Student: The target is a Fido domain-containing protein from a marine sediment metagenome. Its site is mostly helical, with a few loop residues.

Target sequence: MDVNAFVRKEVSNQGFDLNTVVGQERVEWMNQAWGYAVLHADEKPTIHDVLELGWLVERELNSCGFRACNVEVGGRHCPHFSAVDSMMKALFRRMGDLAPLEFYYQFEVIHPFLDGNGRVGKVLLCWLLGTLDDPEMPSDLFGSGVP

Starting minibinder, 94 residues: MPSSSSASSYLNFENPAKMKKAYRALMRRDEAGVWKVLRGIPKNEALAYLDVFAALAERALSSNSPSPLTDEEYDAYEEVLALAESFYARVEAR

The two are predicted to dock like this:
């Protein structure tokens, strides 16, 4: 899939209206997050990279890093905000032992940001798969209420 | 709606090696090396690269950055941002 088509589809799926200034801004921000990943793709992503991607997709909501409050996704309570740092560290220690789709799914279960988790997660997935130049949306196997 | 090839904020990944080359040149403050890449690609693609480069430098300079910078690092990122920004007029003039 064309990267710009993928980004626009993801931003739209997150509920933004692409015909608005805000929607166009979120497309621009996710394009810049994608550019970040391309520039660093010679190495595996780190937690620092995740913090940068989070800010790049949501400048205001993610300006201070991982969330400092609790959130829900589709009625599911995400992990308590105080556990996010330790859960992210544990996930990243296991990165070499997980298939990229399994890593992505566990990232989305943690849901470390106030917003932009789906956008960041898909950037990370395509980075780990080596498909940043030809991305595909995650399979229906992982679509059951997780972002 | 603008097509992805006509909007300055959309990336073209046909040549990811070129974006990496321009970025490494920018981080070295190698003006000629950056321009050599940017002049050789479509205008909208060059503008998209500059948008990424400026955003990354602005992030590094942000007061909310998780890593404080030394004075030398801060000055270096200010030079990188200023250099990236200087190319917009040159690319637009093409």
């Amino acid at each position: 899939m064309d990267v710009n088509a993928f980004v626009r589809k993801e931003v739209s799926n997150q509920g933004f209206d692409l015909n608005t200034v805000v929607g166009q801004e979120r497309v621009e921000w996710m394009n810049q997050a994608w550019g970040y990943a391309v520039l660093h793709a010679d190495e595996k992503p780190t937690i620092h990279d995740v913090l940068e991607l989070g800010w790049l997709v949501e400048r205001e909501l993610n300006s201070c890093g991982f969330r400092a409050c609790n959130v829900e996704v589709g009625g599911r309570h995400c992990p308590h905000f105080s556990a996010v740092d330790s859960m992210m560290k544990a996930l990243f220690r296991r990165m070499g032992d997980l298939a990229p789709l399994e890593f992505y799914y566990q990232f989305e279960v943690i849901h470390p940001f106030l917003d932009g988790n789906g956008r960041v997660g898909k950037v990370l997935l395509c980075w780990l798969l080596g498909t940043l130049d030809d991305p595909e949306m995650p399979s229906d196997l992982f679509g059951s209420g997780v972002p | 709606m603008p097509s992805s090839s006509s909007a300055s904020s959309y990336l073209n990944f046909e040549n990811p090696a070129k974006m990496k080359k321009a970025y490494r040149a920018l981080m070295r403050r190698d003006e000629a090396g950056v321009w050599k890449v940017l002049r050789g690609i479509p205008k909208n693609e060059a503008l998209a690269y500059l948008d990424v480069f400026a955003a990354l430098a602005e992030r590094a300079l942000s007061s909310n950055s998780p890593s404080p910078l030394t004075d030398e690092e801060y000055d270096a990122y200010e030079e990188v941002l200023a250099l990236a920004e200087s190319f917009y007029a040159r690319v637009e003039a093409r």

How do they meet?

Tutor: All structures and outcomes here are predictions, with no measurements behind them. The binder's early loop lies against target residues including Val3, Asn4 and Trp34. Its helix 1 meets the target's Val38, Leu39 and Asp42, while helix 3 reaches Gln32, Tyr36, Glu52 and Trp55. Each variant is compared with the incumbent, the best design so far.

Student: Assume Y10P is introduced into the binder. Is binding predicted to drop?

Tutor: No, it's predicted to stay about level, so the incumbent stands. The loop's Tyr10 rests on target Asn4, which proline only grazes, suggesting that this contact adds little here.

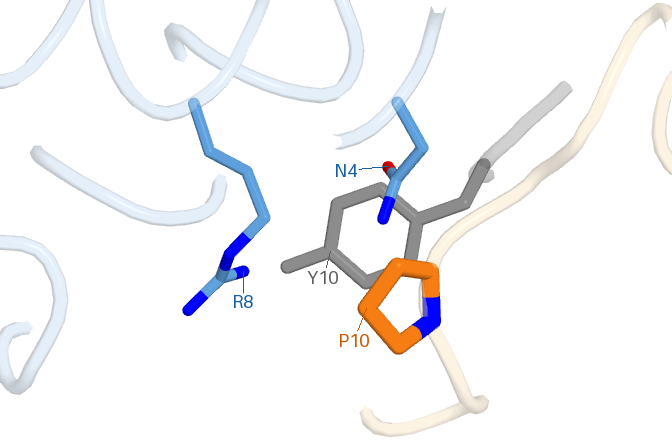
Y10P near target Asn4 and Arg8, with the old side chain gray, the new one orange and target residues blue. Each close-up shows one of several predicted models, with close polar atoms joined by dashes; the text follows the consensus of the predictions, so the two can differ.

Student: Does the P16N variant lose affinity?

Tutor: Yes, predicted affinity falls sharply. Binder Pro16 hardly reaches target Val38, yet asparagine leaves no reliable bound arrangement. Proline's rigidity may help shape helix 1.

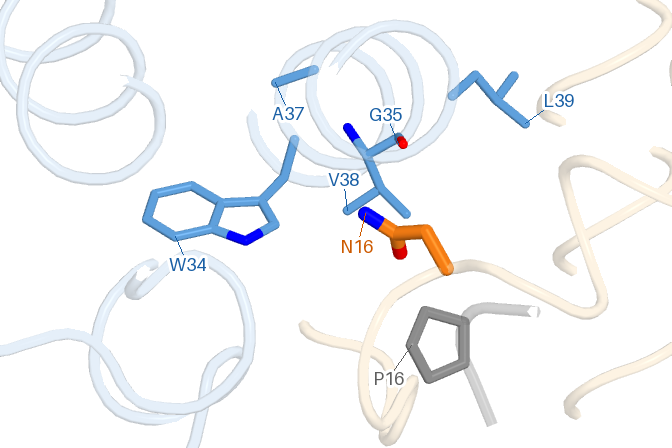
P16N overlaid on the earlier pose, near target Val38 and Leu39.

Student: Does V52Y compromise recognition of the target?

Tutor: Yes, modelled recognition suffers. Val52 in binder helix 3 fits against target Gln32 and Gly35, and the variant cannot be placed with confidence. Tyrosine is probably too bulky for so close an approach.

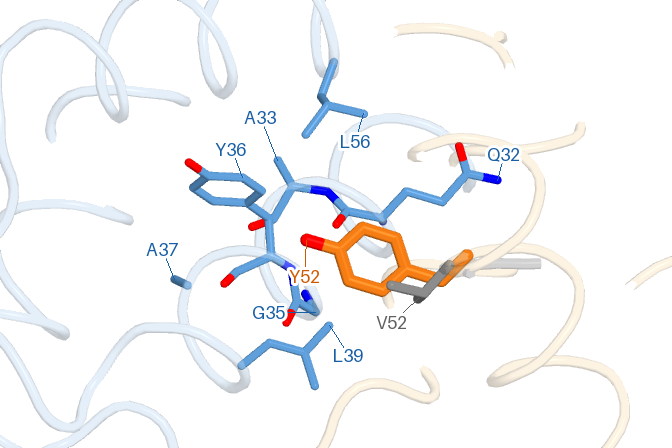
V52Y overlaid on the earlier pose, near target Gln32, Gly35 and Tyr36.

Student: Should Y10E be avoided?

Tutor: Not necessarily; it's predicted to be roughly neutral here, though it isn't kept. Like proline, glutamate merely brushes target Asn4, where tyrosine makes fuller contact.

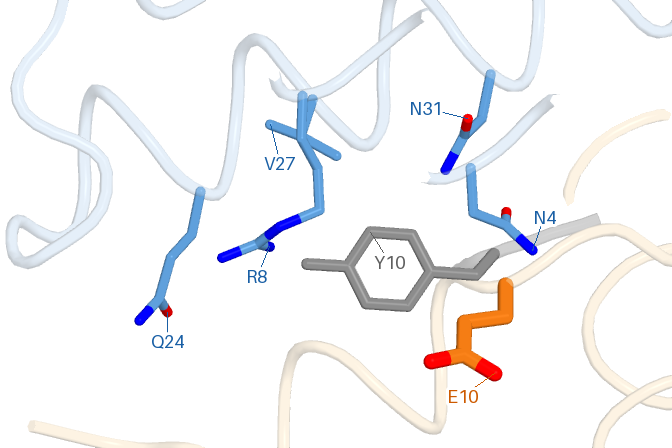
Y10E with target Asn4, Arg8 and Asn31.

Student: Suppose P66V is made. Is binding expected to fall?

Tutor: No, it's expected to rise, and this becomes the incumbent. Pro66, in a binder loop, skims target Glu52, whereas valine settles against target Leu51. That hydrophobic contact may explain the gain, although binder Met19 loses touch with target Gly35.

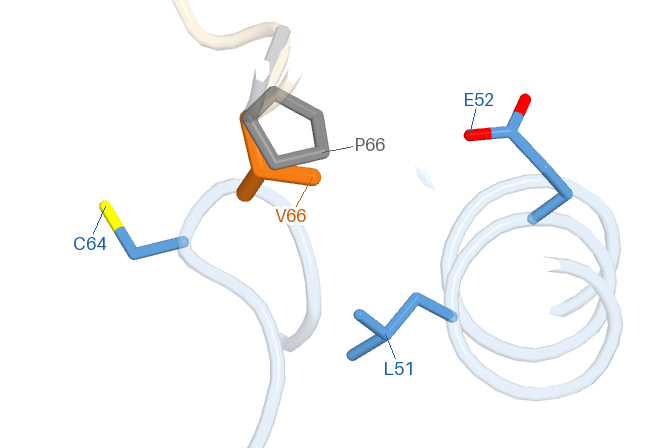
P66V with target Leu51 and Glu52.

Student: With Val66 in the binder, does Y10E cost affinity?

Tutor: Yes, computed affinity is now lost, so tyrosine stays. Tyr10 has no stable target contact in this incumbent; glutamate grazes target Asn4, and binder Met19 regains target Gly35. These contacts don't explain the loss, but a replacement's effect can depend on its background.

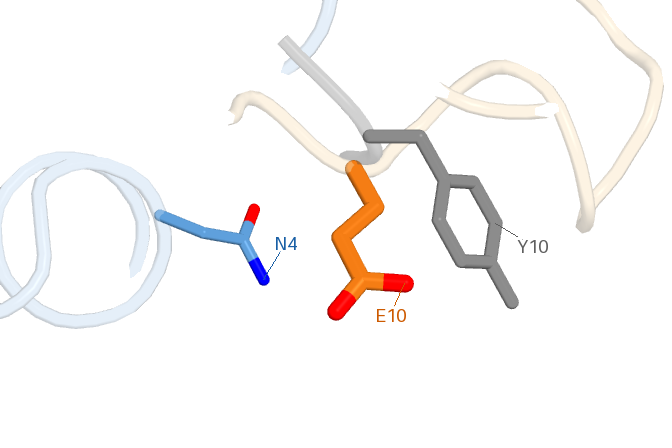
Y10E beside target Asn4.

Student: Does M19L impair recognition?

Tutor: No, predicted recognition is essentially unaffected, and methionine remains. Both side chains reach from helix 1 to target Val38 and Leu39, so either hydrophobic shape seems adequate.

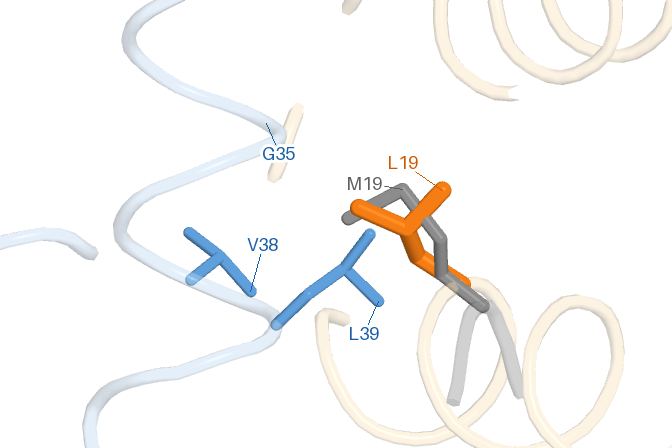
M19L with target Gly35, Val38 and Leu39.

Student: Is L56I one to avoid?

Tutor: No, it boosts predicted binding and is carried forward. Leu56 in binder helix 3 touches the target's Tyr36 and Leu56; isoleucine keeps only Tyr36. Meanwhile, binder Phe53 gains target Leu39, and binder Met19 trades target Val38 for Gly35. Branching nearer the backbone may seat the neighbouring side chains better.

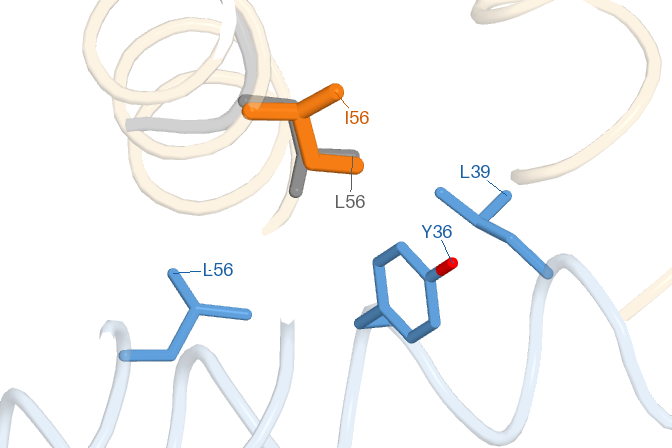
L56I with target Tyr36, Leu39 and Leu56.

Student: Assume F13L is introduced. Is binding predicted to weaken?

Tutor: No, it's predicted to strengthen, giving a new incumbent. The binder loop's Phe13 contacts target Val3, Trp34, Gly35 and Val38, while leucine retains just the valines. Losing contacts doesn't explain a gain, though the smaller side chain may fit more comfortably.

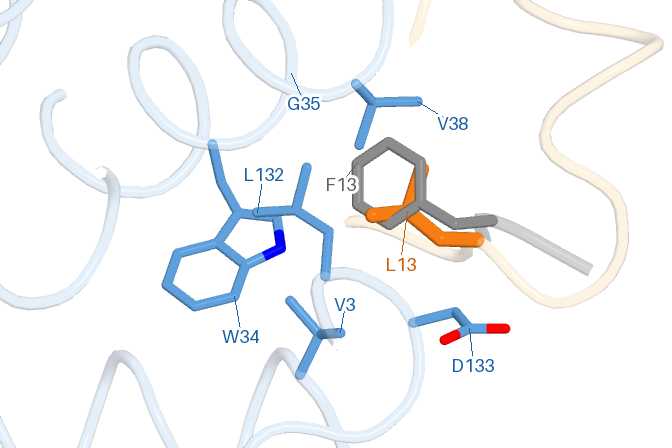
F13L with target Val3, Trp34, Gly35 and Val38.

Student: Does the P16L variant lose affinity?

Tutor: Yes, modelled affinity declines. Leucine presses on target Val38, which proline scarcely reaches, and binder Val66 picks up target Leu51 again. However, binder Leu11 loses its backbone hydrogen bond to target Asn4, and binder Leu13 and Met19 leave target Val3 and Gly35, respectively. The local gain seems to unsettle the nearby loop.

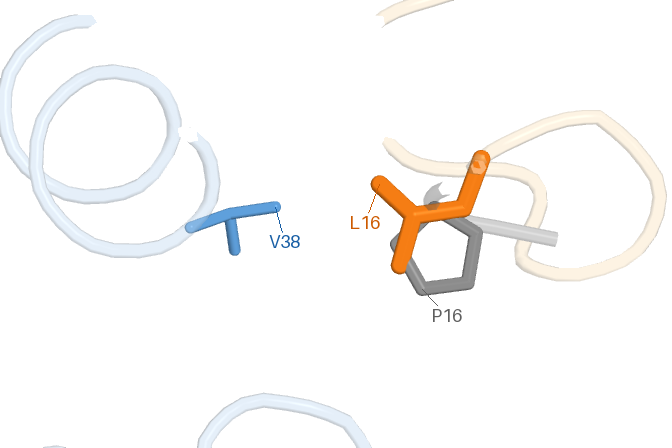
P16L beside target Val38.

Student: Does A7R/Y23L compromise recognition?

Tutor: Yes, predicted recognition is badly compromised, and no convincing complex emerges. The binder loop's Ala7 has no lasting target contact, while Tyr23 in helix 1 lies on target Leu39. Losing that ring is a plausible cause, but the two replacements aren't separated.

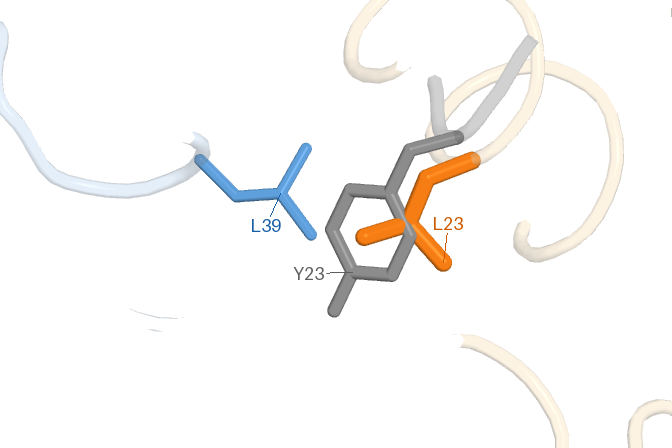
Y23L overlaid on the earlier pose, beside target Leu39.

Student: Should R59I be avoided?

Tutor: Yes, computed binding drops steeply. Arg59 in binder helix 3 lies against target Glu52 and Trp55 and forms a salt bridge with that glutamate. Short, uncharged isoleucine cannot supply the bridge, and the variant's placement is uncertain.

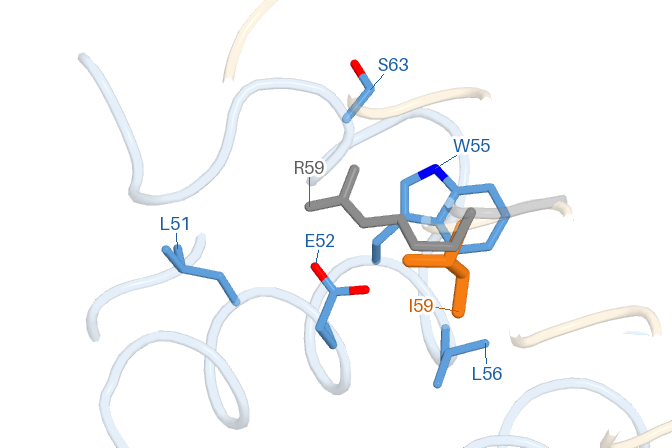
R59I overlaid on the earlier pose, near target Glu52 and Trp55.

Student: Suppose it's R59M instead. Is binding predicted to drop?

Tutor: Yes, it's predicted to drop, though less severely. Flexible methionine still contacts target Glu52 and Trp55 and adds target Tyr36 and Leu56, but lacks the salt bridge. Extra packing apparently cannot replace the charge pair.

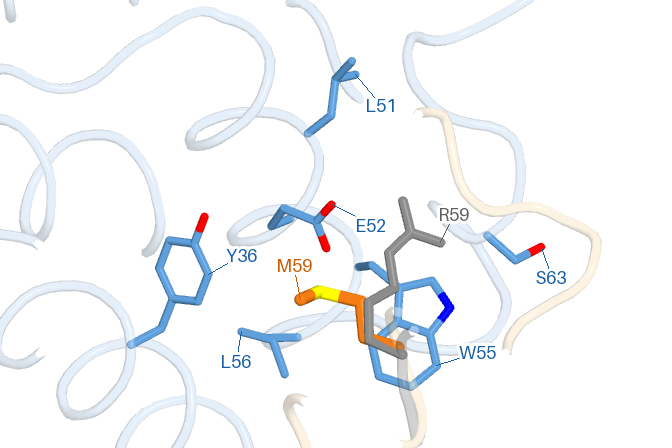
R59M with target Tyr36, Glu52, Trp55 and Leu56.

Student: Does the L11E/I56V variant lose affinity?

Tutor: Yes, much of its predicted affinity goes, along with any dependable pose. In the incumbent, Leu11 touches target Asn31 and Trp34 and hydrogen-bonds through its backbone to Asn4, while binder Ile56 meets target Tyr36. Putting charge against a ring or trimming a hydrophobic contact could each be responsible.

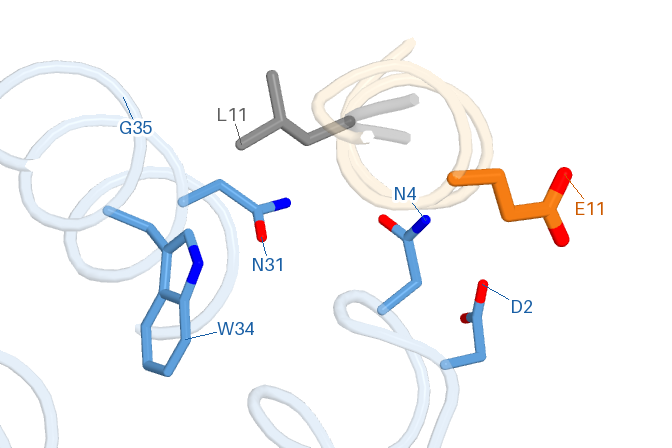
L11E overlaid on the earlier pose, near target Asn4, Asn31 and Trp34.

Student: Does D51T harm recognition?

Tutor: No, modelled recognition is about the same, so the incumbent holds. Asp51 in binder helix 3 only brushes target Gln32; threonine makes fuller contact without evident benefit.

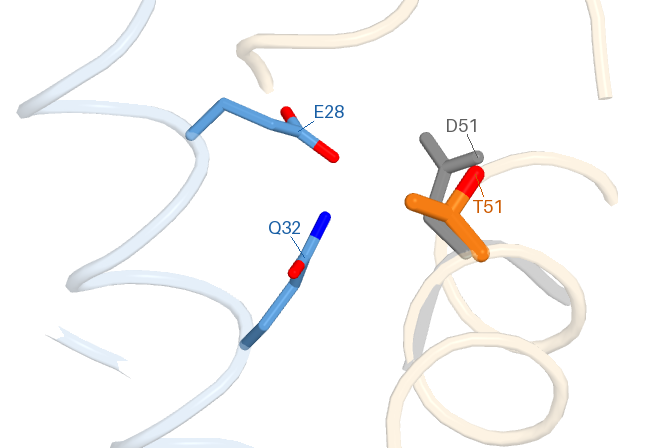
D51T with target Glu28 and Gln32.

Student: Should a designer avoid Y23E?

Tutor: Yes, expected binding falls a long way, with no trustworthy pose. Binder Tyr23 covers target Leu39, and a charged carboxylate is probably a poor partner for that nonpolar side chain.

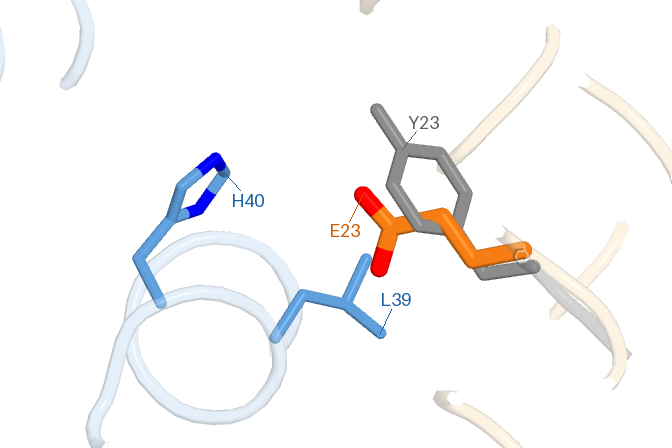
Y23E overlaid on the earlier pose, near target Leu39 and His40.

Student: Assume F53L is made. Is binding predicted to fall?

Tutor: Yes, it's predicted to fall greatly. Phe53 in binder helix 3 also rests on target Leu39, and with leucine the binding mode is unresolved. The ring may provide necessary reach or support the binder's own fold.

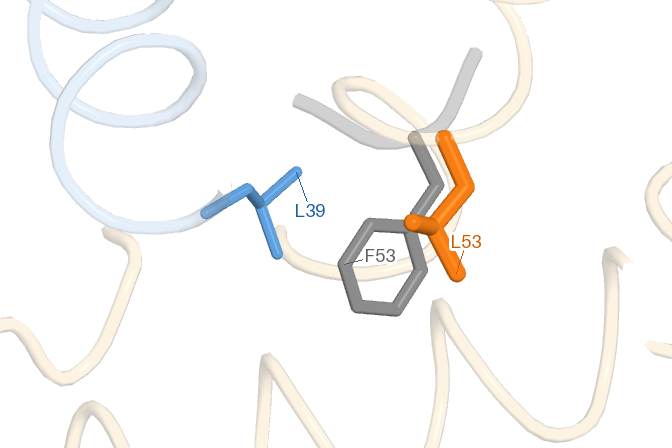
F53L overlaid on the earlier pose, beside target Leu39.

Student: Does the A46I/A84L variant lose affinity?

Tutor: No, it gains a great deal of predicted affinity, and both replacements are kept. Neither position, in binder helices 3 and 4 respectively, holds a steady target contact before or after, though binder Tyr10 now meets target Asp2. Larger hydrophobic side chains might firm up the helical bundle, but neither replacement can be credited alone.

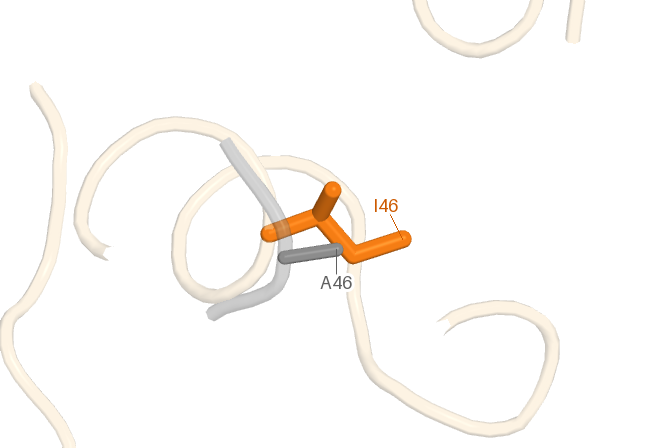
A46I, with no target residue close enough to be drawn.

Student: Which design comes out best overall?

Tutor: The one carrying F13L/A46I/L56I/P66V/A84L. It is predicted to bind far better than the start, with a confidently modelled interface.

Its sequence: MPSSSSASSYLNLENPAKMKKAYRALMRRDEAGVWKVLRGIPKNEILAYLDVFAAIAERALSSNSVSPLTDEEYDAYEEVLALLESFYARVEAR

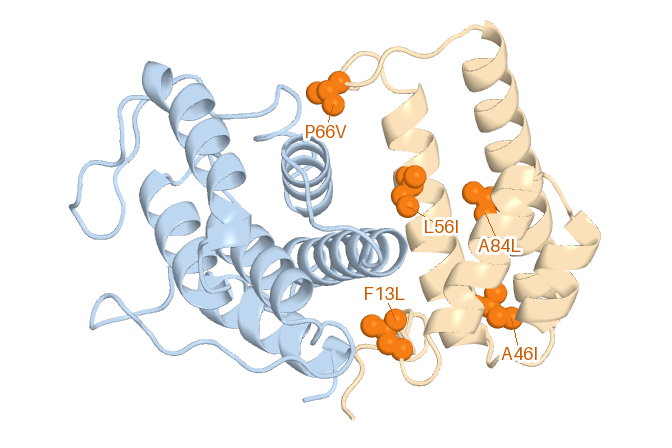
The final complex, with the target pale blue, the binder pale orange and side chains that differ from the start as orange spheres.

Student: What does this target want from a binder?

Tutor: The predictions favor hydrophobic cover for target Leu39, from the binder's aromatic Tyr23 and Phe53 plus methionine or leucine at 19. They favor compact binder Val52 against target Gly35, Ile56 against target Tyr36, and Leu13 against target Val3 and Val38. Binder Leu11 lies on target Trp34, its backbone bonded to target Asn4.

Positive charge suits the acidic spots: binder Arg59 pairs with target Glu52, and binder Lys20, which no variant tests, with target Asp42. Away from the main contacts, the predictions favor binder Pro16, Val66, and Ile46 together with Leu84. They argue against tyrosine's bulk at 52, glutamate at 23, losing the ring at 53 or the charge at 59, and assuming that glutamate at 10 is harmless in every background.